# A nanobody on a bacterial N-acetyltransferase: reading the interface swap by swap

The target was an N-acetyltransferase from Bacilli, possibly one domain of a longer protein. The binder was a nanobody of 114 residues. Every structure and every binding outcome described here came out of computation; none was measured, so the effects are best read as reasonable guesses.

Target sequence: MEFKFVELGGDAFAFRYDENGKMLAEITWTILGDVMVMDHTYVSPDLRGQGVAKKILDRAADYAREQDLKMEPVCSYVVTAFERYKEYEDVKV

Starting nanobody sequence: QVQLVESGGGLVQAGGSLRLSCAASGSVLSRYPVGWYRQAPGKQRELVAAIFTDGYLQYADSVKGRFTLSRDNAKNTVYLQMNSLKPEDTAVYYCNVKVGGQYWGQGTQVTVSS

In its modelled pose, the starting nanobody lay over a strand surface centred on the target's L32. Binder residues Y37, L47, A50 and F52 all met L32, and F52 also reached V35 and E72. P33 sat against V37, E72 and V74, beside Y32 on V74. At the edges, T53 hydrogen-bonded to E72, Q58 to D34 and Q102 to D11, while Y56 rested on V93. K98 formed a salt bridge with D11 and covered L32 and V37. D54 sat near E72, negative charge facing negative charge.

## CDR3 and CDR2 over the central strands

Trial 1 was G100H, in CDR3. G100 had only grazed the target's D39. Relative to the parent sequence, the affinity of this binder for the target was predicted to be raised. The side chain of H100 hydrogen-bonded to the backbone of D39 and rested on V74, and the neighbouring G101 gained a backbone hydrogen bond to D39. Histidine probably helped by supplying a polar, aromatic side chain where glycine had none. G100H was carried forward.

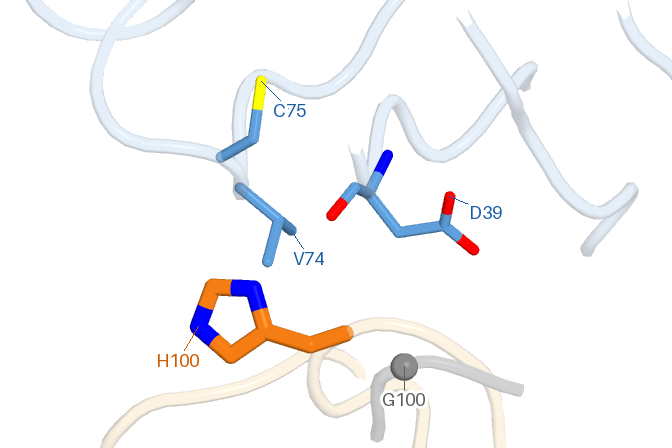
Close-up of G100H, with the old side chain in gray, the new one in orange and target residues D39, V74 and C75 in blue. In every panel, a dashed line is a polar contact in that particular model; only those that persist from model to model count as bonds in the text.

Trial 2 was A50Y, in CDR2. A50 sat directly on the target's L32. With A50Y, predicted binding weakened greatly, and the model no longer settled on a reliable placement for the complex. Tyrosine is far larger than alanine, so crowding against L32 is the likely reason. The parent sequence kept A50.

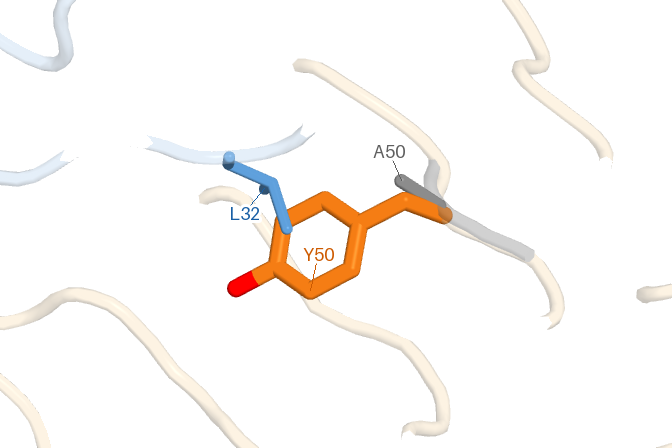
Close-up of A50Y, laid onto the earlier design's pose, with target residue L32.

Trial 3 was K98R, in CDR3. K98 paired with D11, hydrogen-bonded to the backbone of I31 and lay against T30, L32 and V37. Predicted binding of this binder to the target, given K98R, rose by a large margin. R98 kept the salt bridge, the I31 hydrogen bond and the contact with L32, and added a hydrogen bond to T30, although G101 lost its bond to D39. Arginine keeps the positive charge and can form more hydrogen bonds than lysine, which may account for the gain. K98R joined the parent sequence.

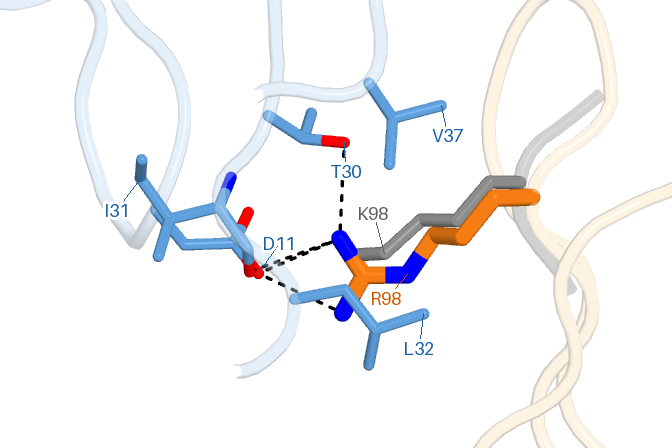
Close-up of K98R, with target residues D11, T30, I31, L32 and V37.

## The D34 and V74 edges

Trial 4 was Q58N, in CDR2. The side chain of Q58 hydrogen-bonded to D34, at both its side chain and its backbone. Against the target, the Q58N variant was predicted to perform about on par with the parent sequence. N58 held only the bond to the D34 side chain, while the binder's Y56 moved into contact with D34. Asparagine is shorter but still polar, and the new Y56 contact may have offset the lost bond. Q58 stayed.

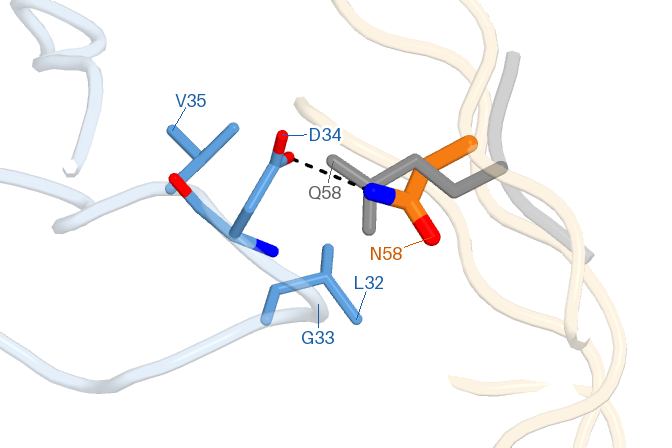
Close-up of Q58N, with target residues L32, G33, D34 and V35.

Trial 5 was Y32F, in CDR1. Y32 rested on the target's V74. Relative to the parent sequence, the computed affinity was neither clearly raised nor lowered. F32 made the same contact, which suggests that the aromatic ring matters here and the hydroxyl adds little. Y32 stayed.

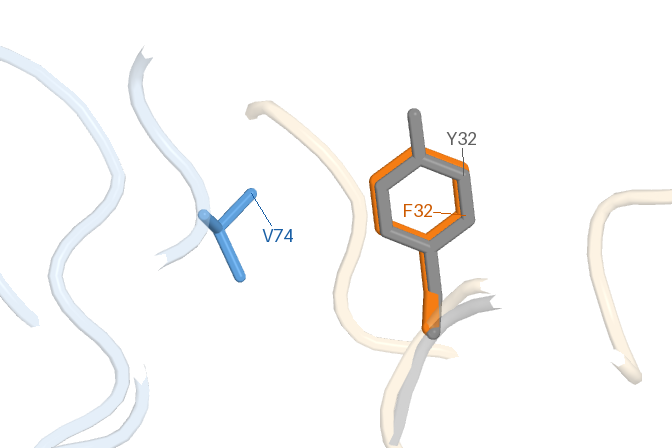
Close-up of Y32F, with target residue V74.

## Small residues at 101 and 35, and the CDR2 turn

Trial 6 was G101F, in CDR3. G101 came only marginally close to D39. With G101F, binding was predicted to weaken. F101 found no lasting contact with the target, and H100 lost its hold on V74. The bulky ring probably disturbed its neighbour without earning a contact of its own. The swap was dropped.

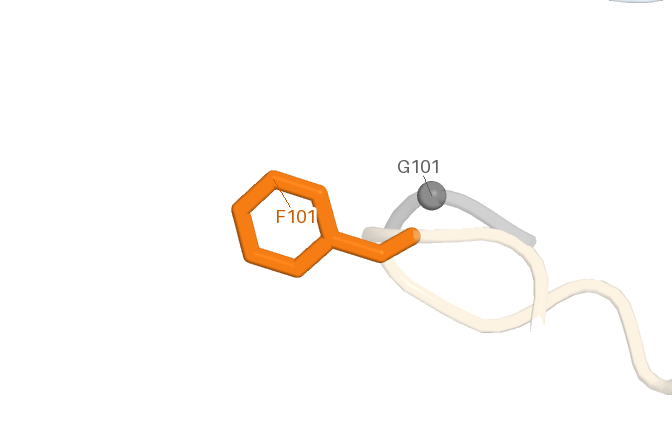
Close-up of G101F, with no target residue near enough to be drawn.

Trial 7 was G35I, in CDR1. G35 just reached the target's L32. Predicted binding, given G35I, dropped severely, and the modelled complex lost its well-defined pose. Isoleucine puts a branched side chain where glycine has none, so lack of room is the likely problem. G35 was retained.

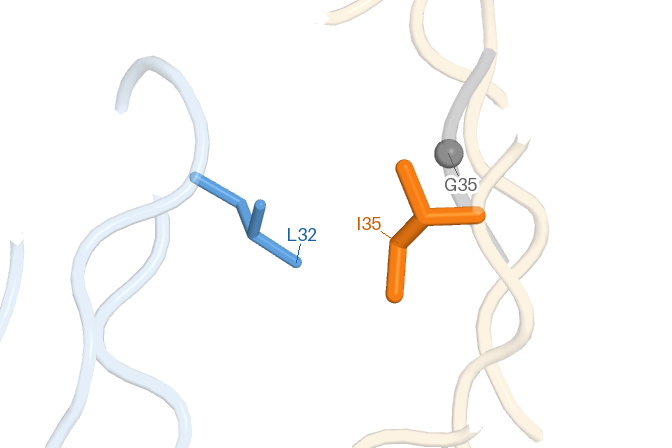
Close-up of G35I, with target residue L32.

Trial 8 was D54S, in CDR2. D54 made only slight contact with V93, and in the starting pose it had also sat near the negatively charged E72. Against the target, the D54S variant was predicted to perform better than the parent sequence. S54 touched V93 just as lightly, so new contacts don't explain the gain. Removing a negative charge from the neighbourhood of E72 plausibly does. D54S was carried forward.

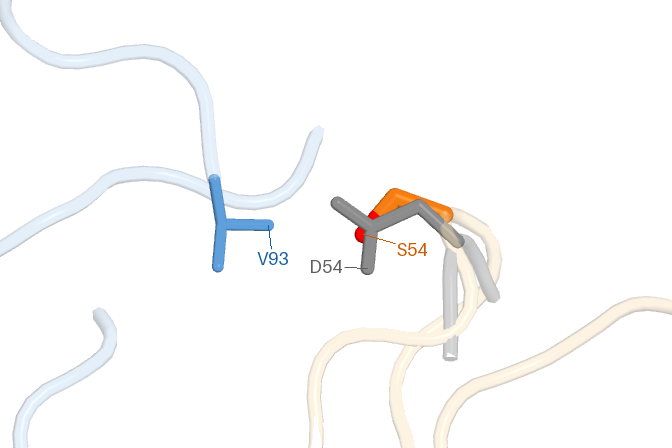
Close-up of D54S, with target residue V93.

## P33 between V37, E72 and V74

Trial 9 was P33I, in CDR1. P33 lay against V37, E72 and V74. Relative to the parent sequence, the affinity was predicted to be lowered, and by a lot. I33 kept V37 and E72 but lost V74. Nearby, Y32 also left V74, and both Y37 and A50 came off L32. Y56 and Q58 picked up new contacts, evidently not enough to compensate. Isoleucine is greasy too, so hydrophobicity alone doesn't seem to be what this position needs. The parent sequence kept P33.

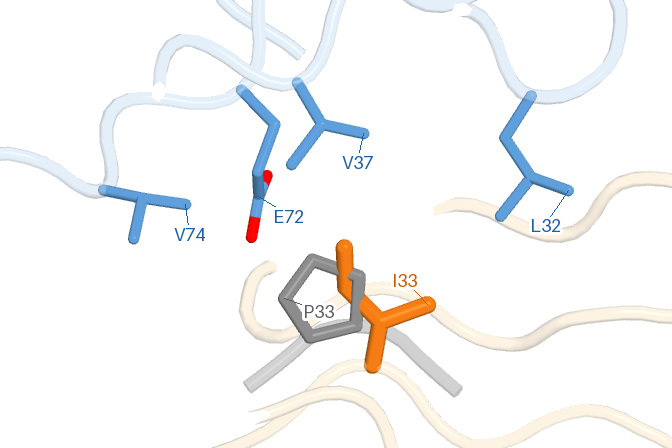
Close-up of P33I, with target residues L32, V37, E72 and V74.

Trial 10 was P33T, at the same position and with the same P33 contacts at stake. With P33T, predicted binding again weakened greatly. T33 made only glancing contact with L32, V37 and E72, while Y37 lost L32 and F52 lost V93. Isoleucine and threonine both lack proline's rigid ring, and that shared loss may be the cause. P33 remained.

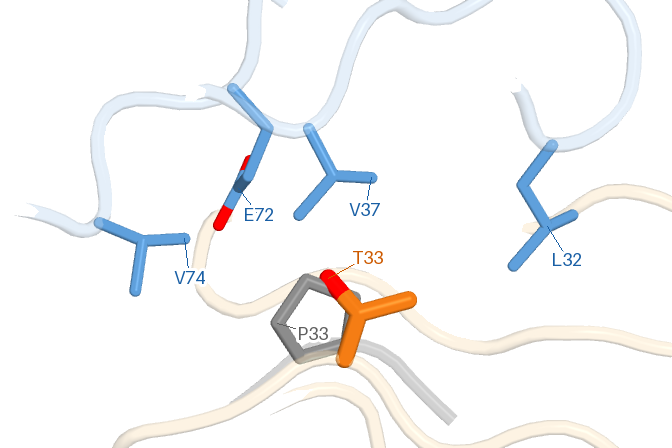
Close-up of P33T, with target residues L32, V37, E72 and V74.

## The polar rim, the L32 centre and the far side of CDR1

Trial 11 was Q58K, in CDR2. Q58 now rested on G33 and hydrogen-bonded to the backbone of D34. Predicted binding of this binder, given Q58K, stayed about level. K58 formed a salt bridge with D34, and Y56 gained a hydrogen bond to D34 and a contact with V35, but P33 lost V74. The gain in charge pairing may have been cancelled by that loss. Q58 stayed.

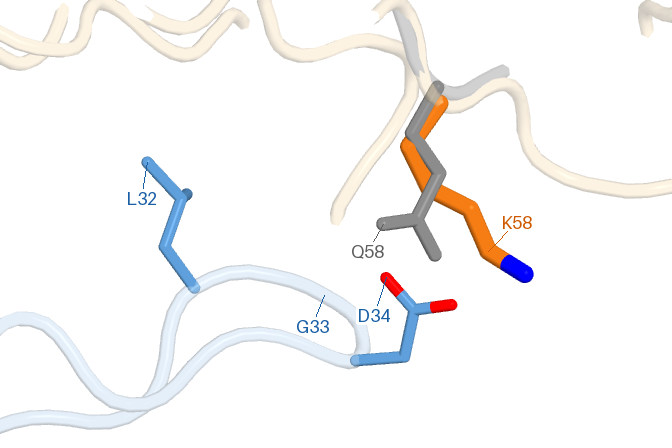
Close-up of Q58K, with target residues L32, G33 and D34.

Trial 12 was G35M, in CDR1, where G35 only brushed L32. Against the target, the G35M variant was predicted to perform far worse than the parent sequence. M35 did settle on L32, but Y37 and A50 both lost that residue and F52 lost V93. The larger side chain seems to have displaced more than it contributed. G35 was kept.

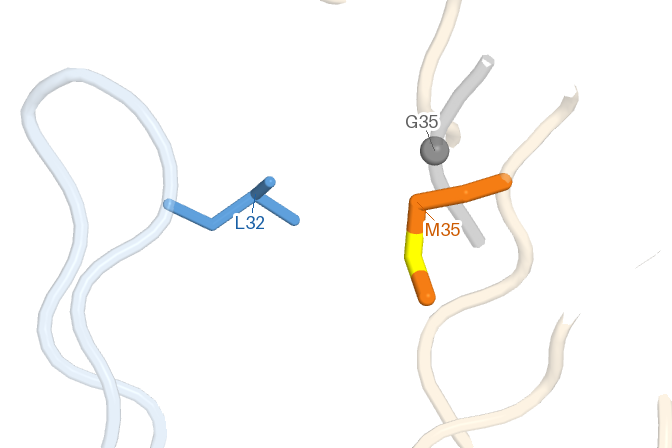
Close-up of G35M, with target residue L32.

Trial 13 was V28I, in CDR1. V28 had no lasting contact with the target. Relative to the parent sequence, the predicted affinity was about the same. I28 made no lasting contact either, which fits a small change in size away from the interface. V28 stayed.

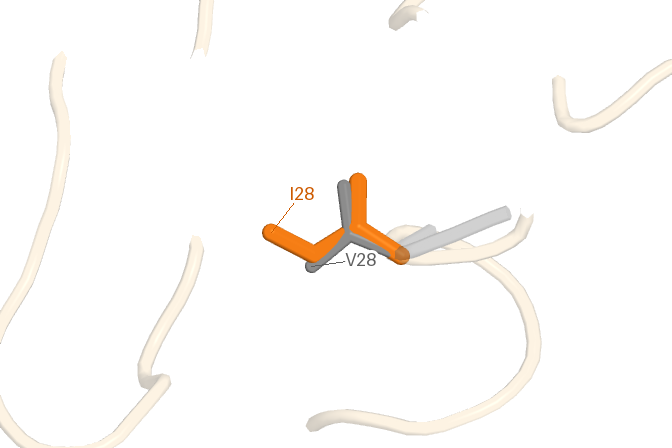
Close-up of V28I, with no target residue near enough to be drawn.

## CDR3, CDR2 and CDR1 around the rim

Trial 14 was H100R, in CDR3. The side chain of H100 hydrogen-bonded to the backbone of D39 and rested on V74 and C75. With H100R, binding was predicted to hold roughly steady. R100 turned to the target's H40, touching it and forming a hydrogen bond, while R98 lost its contact with V37. One set of contacts seems to have replaced another. H100 stayed.

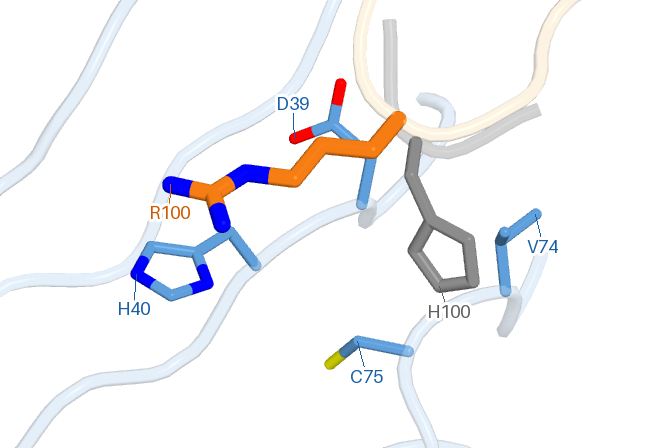
Close-up of H100R, with target residues D39, H40, V74 and C75.

Trial 15 was T53S, in CDR2. T53 hydrogen-bonded to E72 through both backbone and side chain, and also packed against it. Predicted binding, given T53S, stayed about level. S53 kept both hydrogen bonds but lost the packing, and S54 gained a hydrogen bond to the backbone of V93. Both residues carry a hydroxyl, which probably matters more here than threonine's extra methyl. T53 was retained.

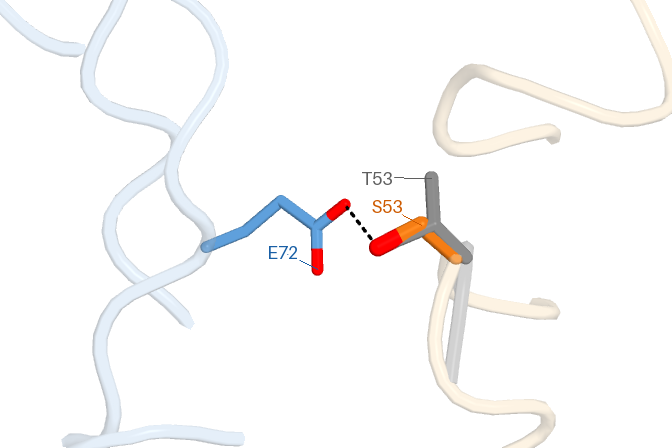
Close-up of T53S, with target residue E72.

Trial 16 was R98S, in CDR3. R98 held D11 by a salt bridge, hydrogen-bonded to T30 and the backbone of I31, and covered L32 and V37. Against the target, the R98S variant was predicted to perform far worse than the parent sequence. S98 merely skimmed V37, and Q102 lost its hydrogen bond to D11. Serine is short and uncharged, so it could not replace the salt bridge. R98 stayed.

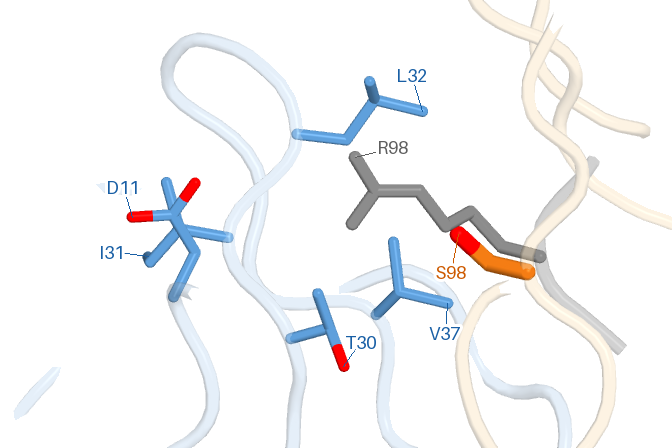
Close-up of R98S, with target residues D11, T30, I31, L32 and V37.

Trial 17 was Y32F again, now tested in a parent sequence carrying D54S. Y32 still rested on V74. Relative to that parent, the affinity was once more predicted to be about the same. F32 kept the V74 contact, and S54 gained a hydrogen bond to the backbone of V93 with no clear benefit. The aromatic ring again appears sufficient. Y32 stayed.

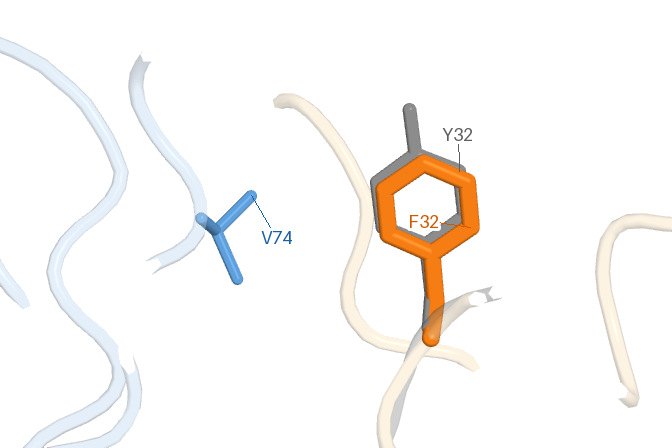
Close-up of Y32F, with target residue V74.

## The resulting interface and what this target wants

The best design overall was the parent left by trial 8, combining G100H, K98R and D54S. It was predicted to bind far better than the starting nanobody.

Final nanobody sequence: QVQLVESGGGLVQAGGSLRLSCAASGSVLSRYPVGWYRQAPGKQRELVAAIFTSGYLQYADSVKGRFTLSRDNAKNTVYLQMNSLKPEDTAVYYCNVRVHGQYWGQGTQVTVSS

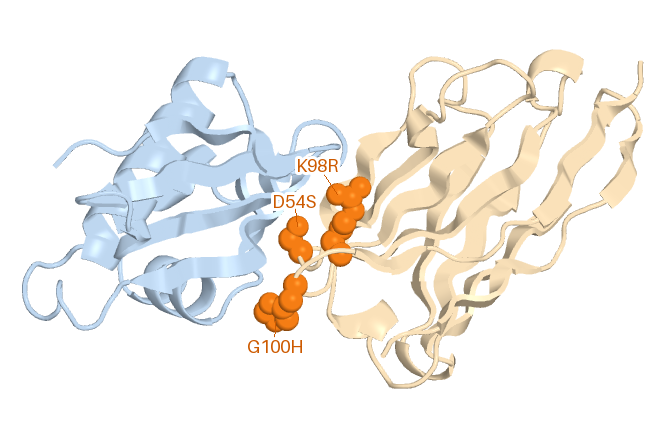
The whole final complex, with the target in pale blue, the binder in pale orange and the side chains that differ from the start as orange spheres.

The predictions favor a long, positively charged side chain at position 98, facing D11 and the strand beside it: arginine ranked above lysine, and serine fell far behind. At the centre, over L32, they favor compact residues, with alanine at 50 and glycine at 35. Proline at 33 looks hard to replace, since neither a greasy nor a polar substitute held up.

The rim is more forgiving. Position 100 gained from histidine over glycine, and arginine did about as well. Position 58 accepted glutamine, asparagine or lysine opposite D34, position 53 accepted either small hydroxyl residue beside E72, and position 32 needed only an aromatic ring on V74. Position 28, away from the target, made little difference.

What to avoid is bulk at 35, 50 and 101, and probably negative charge at 54, near E72. New contacts alone are a poor guide: M35 gained L32 and still ranked far worse, because a contact helps only if its neighbours keep theirs.